# Design review of a nanobody against a STAS domain-containing protein

The target was a STAS domain-containing protein from Pseudomonadota.

Target sequence, possibly a single domain of the protein: MSQMTVEDANTWHLSGELTFATVSALFAELHQRAQQTWPQTIDLRDVTHTDSAGLALLIELRRQTQNSPLVFRNLPTQMMTLANVHSVQALLI

Starting nanobody, numbered sequentially rather than by an antibody scheme: EVQLQESGGGLVQAGGSLRLSCAASGSNLNLIFVGWYRQAPGKQREVVAVIIGRSPPDYVDSVKGRFTISRDNAKNTVYLQMNSLKPEDTAVYYCNVISRRSGGYQEWGKGTLVTVSS

Predicted starting complex, target first:
Amino acid sequence: MSQMTVEDANTWHLSGELTFATVSALFAELHQRAQQTWPQTIDLRDVTHTDSAGLALLIELRRQTQNSPLVFRNLPTQMMTLANVHSVQALLI
Amino acid sequence: EVQLQESGGGLVQAGGSLRLSCAASGSNLNLIFVGWYRQAPGKQREVVAVIIGRSPPDYVDSVKGRFTISRDNAKNTVYLQMNSLKPEDTAVYYCNVISRRSGGYQEWGKGTLVTVSS
Repeated sequence: MSQMTVEDANTWHLSGELTFATVSALFAELHQRAQQTWPQTIDLRDVTHTDSAGLALLIELRRQTQNSPLVFRNLPTQMMTLANVHSVQALLI
Repeated sequence: EVQLQESGGGLVQAGGSLRLSCAASGSNLNLIFVGWYRQAPGKQREVVAVIIGRSPPDYVDSVKGRFTISRDNAKNTVYLQMNSLKPEDTAVYYCNVISRRSGGYQEWGKGTLVTVSS
């Protein structure tokens, strides 16, 4: 189960699972909220579990915001390990 | 507005193959997410395979090596090649897409039934 909340106009907060099972619903919710504008920052401090699909979601969000790239704050250690194994850590920083 | 039409389901013997198609109506839809889901009798709908943006496909463990998701962006069509089918693959299969053009809403197909006999 995953959850997204708006902390303020510049920061959104993700929590729970960022995984294969949750990415479709979460990706849709993020894009629905972003119809007007993306935040500056997405905070991941409360993401408890992630996998390669969760990583792919973050990479795609960065690609979609490359003119003013999203900043990912508090990336879980597991996420950075996955990014390193797949040689994509530069796409998140 | 995006409408999805799945096809390719049917009855097949264990060990056989099927290819599912999901055609999205509209032009230049820019599908940023495509996926196949399935719902077996008496179970909750589960994710089978996804493509997120430009990332490689990802699969649930039970179908890895047997199923392949692909897409044809020119035709706005998503495919699921299913090989080495097993009775436990019996389910209604649903296509799910997210289009940037539609404002990020999920679009779901009506489903196509796959029955794998033993």

All structures and binding outcomes described here were predicted by computation, and none was measured in an experiment.

## The CDR2 contacts around target S52 and A56

Trial 1 combined the CDR2 mutations S55N and D58E, and it ranked higher than the starting design. Binder N55 kept the serine's packing against target A56 and added a hydrogen bond to that residue's backbone. Binder E58, like the aspartate, touched target F20 and hydrogen-bonded to target S52, but it traded a bond to the target A53 backbone for packing against S52 and A53. The longer side chains may have reached this surface more comfortably, although neither was tested alone. This design became the baseline.

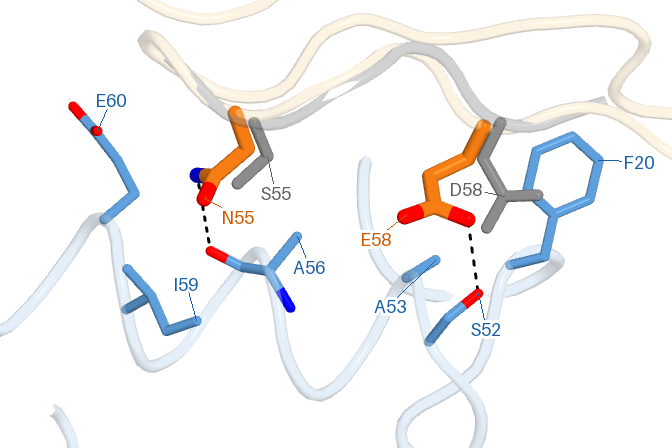
D58E and S55N near target F20, S52, A53 and A56, with old side chains in gray, new ones in orange and target residues in blue. Throughout, dashed lines are the polar contacts of just the one model drawn; the description keeps to bonds found in a majority of the models.

Trial 2 paired E58S with R100E in CDR3 and was expected to reduce affinity sharply. Serine at binder position 58 still touched target F20 but lost target S52 and A53, hydrogen bond included. Binder R100 had only grazed target Q64, and the glutamate found no stable partner. The contacts pointed to position 58 as the likelier cause, though the charge reversal could have contributed. Neither mutation was kept.

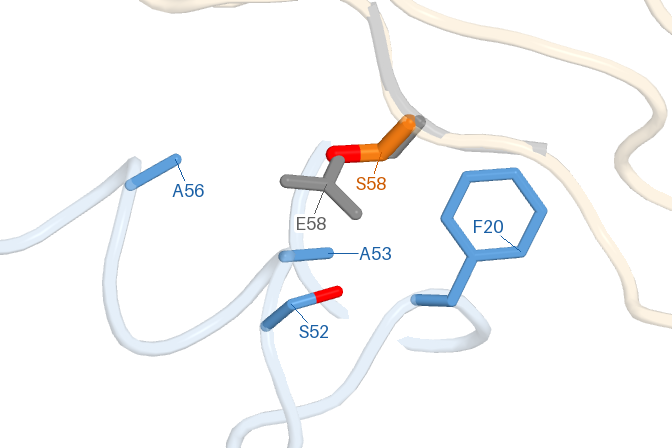
E58S beside target F20, S52, A53 and A56.

## CDR3 along the target helix bearing A28 and H31

Trial 3 introduced G104Y in CDR3, a mutation expected to enhance affinity. The glycine had offered only a backbone hydrogen bond to target Q32. Tyrosine lay against target H31, A34, Q35 and W38, hydrogen-bonding to W38 and, through its backbone, to Q35. Elsewhere, binder I32 reached target Q64, while binder N96 and Q106 lost their bonds to target S24 and binder Y105 left target Q32. The new aromatic packing apparently outweighed those losses, and Y104 joined the baseline.

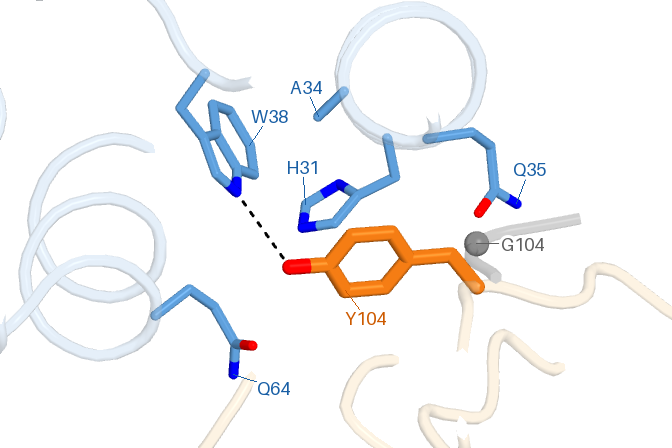
G104Y among target H31, A34, Q35 and W38, with the old binder superimposed on the new pose.

Trial 4, Q106E in CDR3, left the ranking essentially unchanged. Glutamine and glutamate both made only glancing contact with target A28, so the added charge probably had little to interact with. The baseline kept Q106.

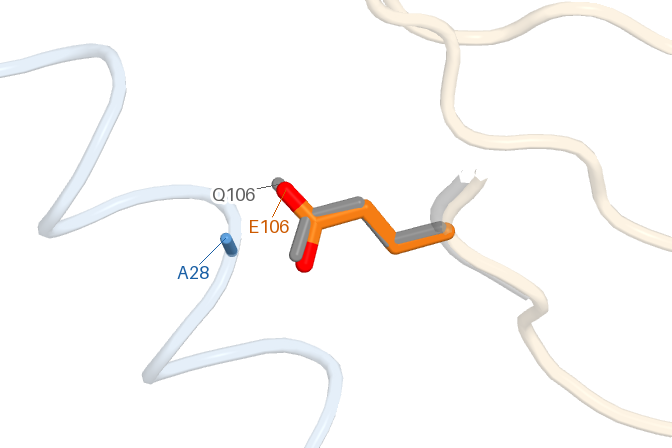
Q106E next to target A28.

## CDR2 beside target F20

With Y59V in CDR2, trial 5 ranked lower. Both side chains merely brushed target F20, and the differences lay elsewhere. Binder I52 gained packing on target A53, binder E58 swapped its packing there for a bond to the backbone, and the backbone of binder R54 bonded to target E60. Meanwhile, binder I32 lost target Q64 and binder Y104 lost its backbone bond to target Q35. Valine may have altered how the loop sat, but the contacts gave no clear explanation. It was not adopted.

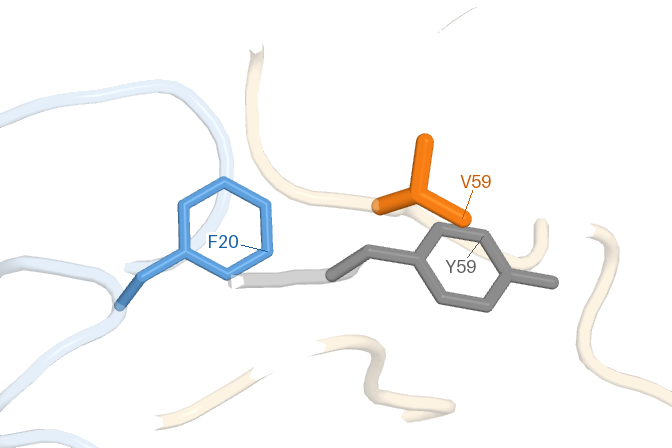
Y59V next to target F20.

Trial 6 made the neighboring mutation E58W and ranked far lower. The glutamate had fitted against target F20, S52 and A53, with a hydrogen bond to S52. The variant could not be placed reliably on the target, so its contacts were unknown. A bulky indole plausibly did not fit a site suited to a slender hydrogen-bond acceptor, and E58 stayed.

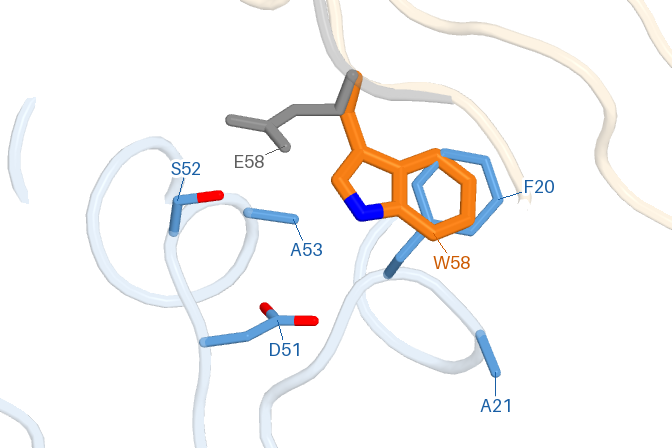
E58W near target F20, D51, S52 and A53, with the variant superimposed on the earlier design's pose.

## The surface around target F27 and H31

A large drop in affinity was predicted for trial 7, which combined I32M in CDR1 with V50T in CDR2. Binder I32 had touched target F27, H31 and Q64, whereas methionine retained only Q64. Binder T50 still met target F20, but brought a polar hydroxyl to a hydrophobic contact. Either change could have been costly, and both were discarded.

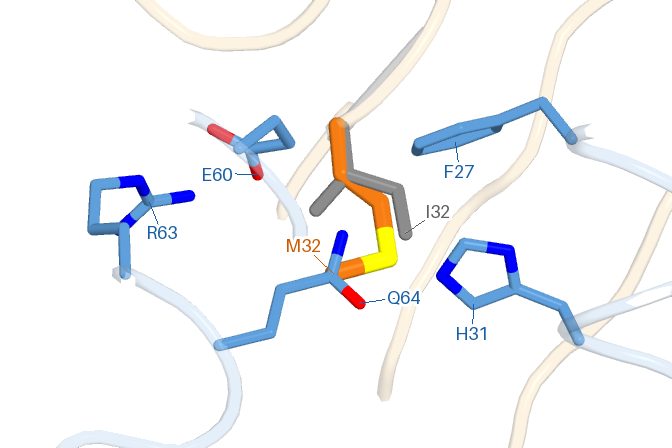
I32M with target F27, H31 and Q64.

Trial 8 tested Y104H in CDR3 and was expected to reduce affinity. Histidine held on to target H31 but gave up the tyrosine's packing and hydrogen bonds across target A34, Q35 and W38. Binder R100 replaced I32 against target Q64, and binder I52 and N96 picked up target A53 and S24, respectively. The smaller ring seemingly covered too little of the patch, so the baseline retained tyrosine.

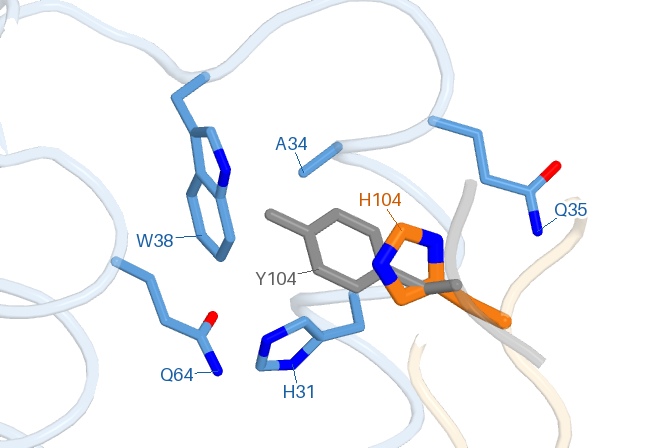
Y104H among target H31, A34, Q35 and W38.

Trial 9, carrying F33W in CDR1 and Y104F in CDR3, also ranked lower. Binder W33 added target V23 to the existing contacts with target S24 and F27, while the hydrogen bond from framework Y37 to target S24 became simple packing. Binder F104 rested on target H31 and Q35 but lost A34, W38 and the backbone bond to Q35. This suggested a role for the tyrosine hydroxyl, although the bulkier tryptophan might equally have been responsible. Neither mutation was carried forward.

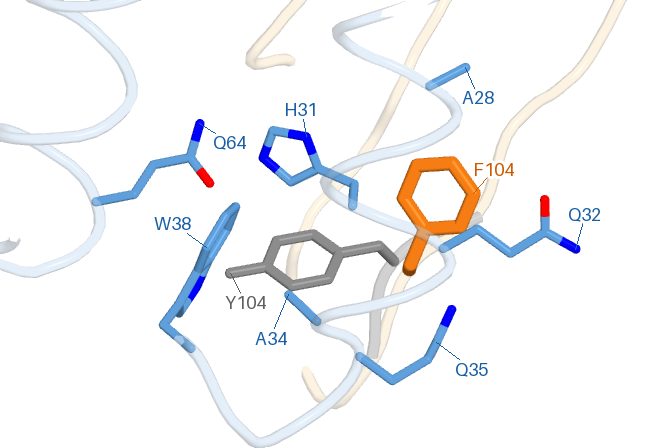
Y104F with target H31, A34, Q35 and W38.

In trial 10, N55A in CDR2 and the CDR3 reversion Y104G were together expected to reduce affinity greatly. Alanine lost the hydrogen bond to target A56 and scarcely reached that residue. Glycine gave up the tyrosine's whole patch and again bonded through its backbone to target Q32. Earlier contacts made by binder N96, G103 and Y105 returned, and binder I32 lost target Q64. Trimming side chains in both loops probably removed more than this rearrangement could restore, and the baseline stood.

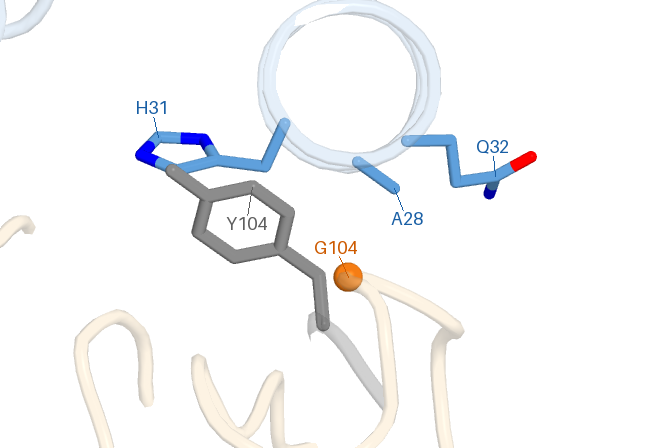
Y104G near target A28, H31 and Q32, with the old binder superimposed on the new pose.

Trial 11, I32L in CDR1, ranked about level with the baseline. Leucine preserved the contact with target F27 while dropping target H31 and Q64, which suggested that F27 was the partner that mattered most at this position. Isoleucine was retained.

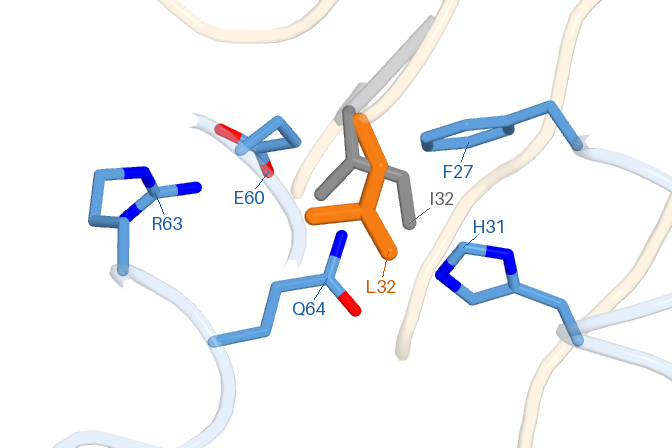
I32L with target F27, H31, E60, R63 and Q64.

## The interface rim and the region of target E60

Trial 12 joined Y59E in CDR2 to Y105Q in CDR3 and was expected to enhance affinity. Both sat at the rim: binder position 59 skimmed target F20 before and after, and position 105 moved its faint contact from target Q35 to Q32. Further in, binder I52 gained target A53 and L57, and the backbone of binder R54 bonded to target E60. Binder I32 lost target Q64, binder Y37 its bond to target S24, and binder E58 its packing on target A53. The benefit may have come indirectly from a reseating of CDR2, and it could not be assigned to either mutation. Both entered the baseline.

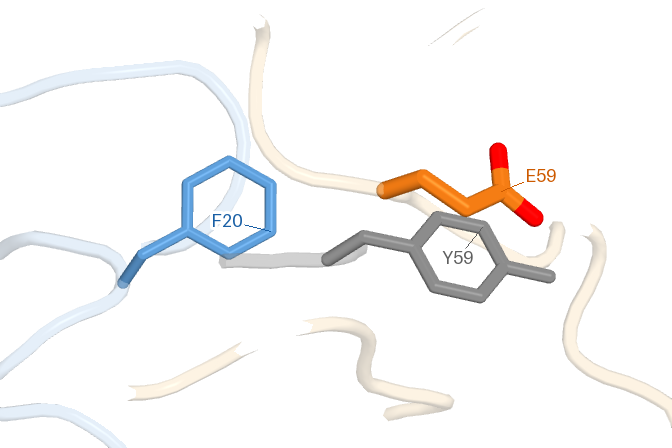
Y59E next to target F20.

Trial 13 reversed a CDR2 charge with R54E, and predicted affinity hardly moved. The arginine had lain close to the similarly charged target R63, so glutamate might have seemed a better partner. Both residues, however, packed against R63 and made the same backbone bond to target E60. Charge appeared to matter little here, and R54 remained.

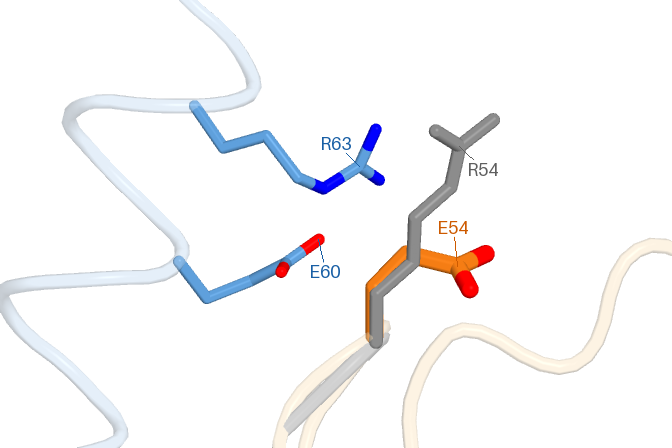
R54E beside target E60 and R63.

The adjacent mutation G53S, in trial 14, ranked far lower. Glycine had hardly touched target E60, whereas serine packed against it and formed a hydrogen bond. At the same time, binder R54 lost its backbone bond to target E60 and binder I52 lost target A53. The loop may have needed glycine's small size or backbone freedom more than a new contact. The baseline kept G53.

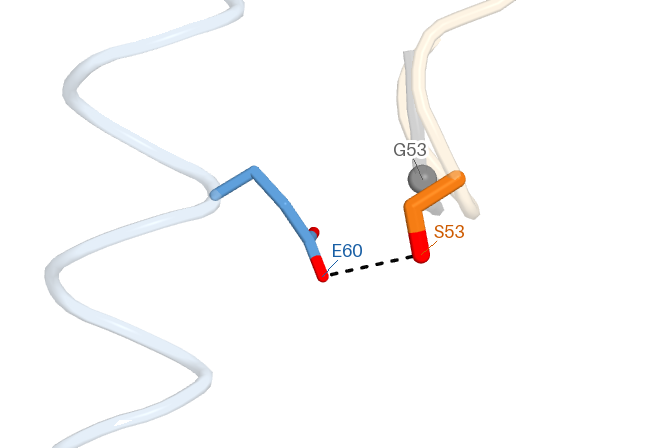
G53S beside target E60.

## CDR1 and CDR2 across the helices bearing target F27 and A56

Trial 15 combined I32V in CDR1 with E59P in CDR2 and ranked lower. Binder V32 kept target F27 but not H31. Proline, like glutamate, lay at the fringe of target F20, and binder I52 lost target L57. Since leucine had shed the H31 contact without penalty, proline's constraint on the backbone was a plausible cause, though the shorter valine could not be excluded. Both were set aside.

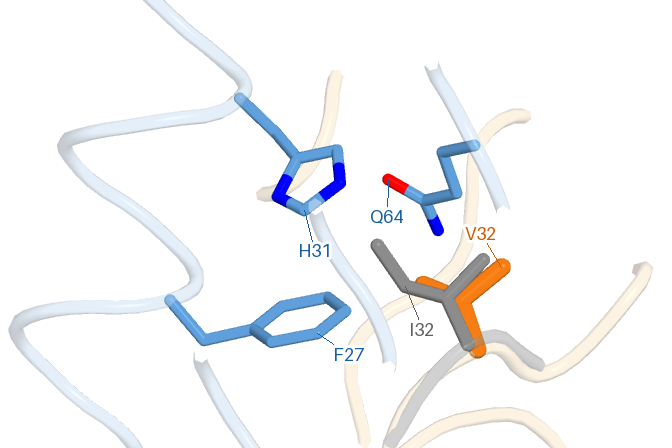
I32V with target F27, H31 and Q64.

F33V in CDR1 and N55I in CDR2, tested together in trial 16, were expected to reduce affinity substantially. Binder V33 still met target S24 and F27, though with a smaller side chain. Binder I55 touched target S52, A56 and H86 but lacked the asparagine's hydrogen bond. The pose shifted too: binder I32 moved from target H31 to E60, binder I52 lost target F27, and binder R54 lost its bond to target E60. New framework contacts with target A21 and S24 apparently did not compensate. The missing ring, the missing amide or both may have been responsible, and the baseline was unchanged.

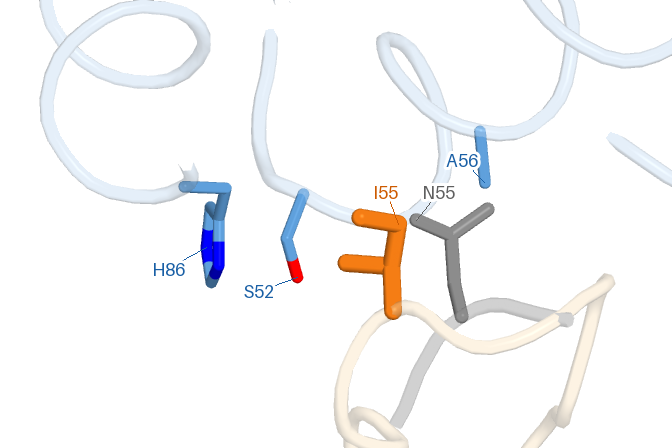
N55I near target S52, A56 and H86, with the old binder superimposed on the new pose.

Trial 17 placed G53K in CDR2 and ranked far below the baseline. Lysine leaned on the oppositely charged target E60, which glycine had only grazed, yet binder I52 again lost target A53 and binder R54 its backbone bond to E60. Matching losses with such different residues as serine and lysine suggested that the position had little tolerance for a side chain. Glycine stayed.

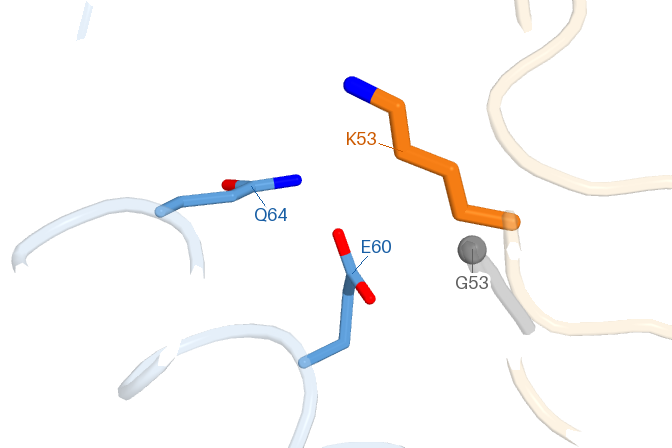
G53K beside target E60 and Q64.

Trial 18 repeated I32L on the newer baseline, with no appreciable change in expected affinity. Leucine once more kept target F27 and released H31, while binder F33 gained target V23. The mutation was not adopted.

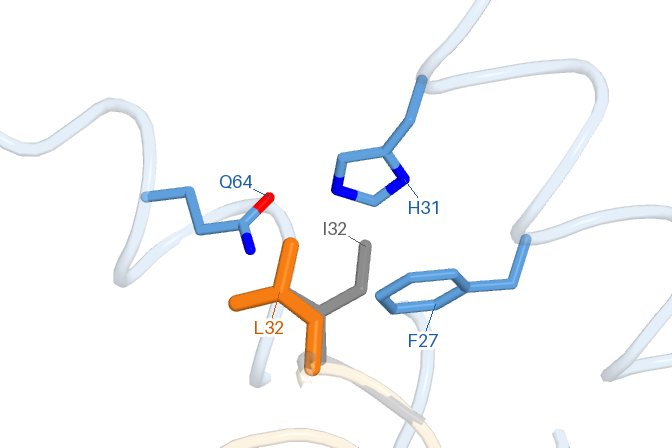
I32L with target F27, H31 and Q64.

## What the predictions favor for this target

The best design came from trial 12. It carried S55N, D58E, Y59E, G104Y and Y105Q and ranked far higher than the starting nanobody.

Final sequence: EVQLQESGGGLVQAGGSLRLSCAASGSNLNLIFVGWYRQAPGKQREVVAVIIGRNPPEEVDSVKGRFTISRDNAKNTVYLQMNSLKPEDTAVYYCNVISRRSGYQQEWGKGTLVTVSS

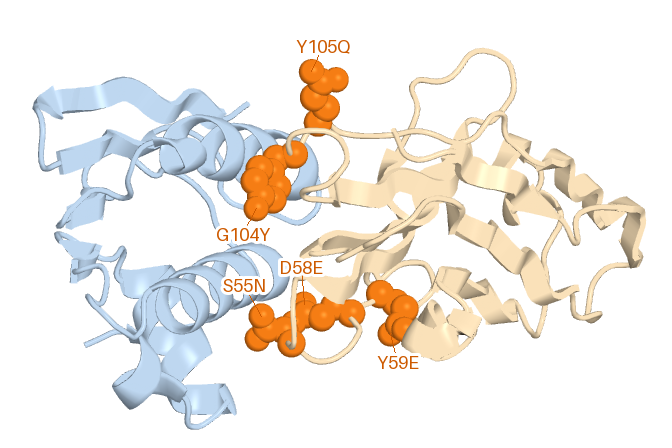
The final complex, with the target in pale blue, the binder in pale orange and side chains that differ from the start as orange spheres.

The confidently predicted interface had a hydrophobic center. Binder V47, V50 and V60 gathered around target F20, and binder I32, F33, I52 and I98 around target F27, with I52 also spanning target A53, A56 and L57. Binder N96 and Q106 hydrogen-bonded to target S24. The predictions accepted isoleucine or leucine at binder position 32. Designs that replaced binder F33 or V50 ranked lower, though each also carried another mutation.

In CDR2, the predictions favored glycine at 53, asparagine at 55 to bond with the backbone of target A56, and glutamate at 58 to reach target S52. In CDR3 they favored tyrosine at 104, lying against target H31 and Q35. In the final model its backbone bonded to target Q32 and its contact with target W38 was absent, so the ring packing looked more dependable than any particular hydrogen bond. Binder E59 and Q105 were favored as a pair at the rim, whereas a negative charge at binder 54 or 106 made little difference.

The predictions argued against adding a side chain at binder position 53, placing a bulky or probably a very short residue at 58, using valine at 59, and shrinking the tyrosine at 104.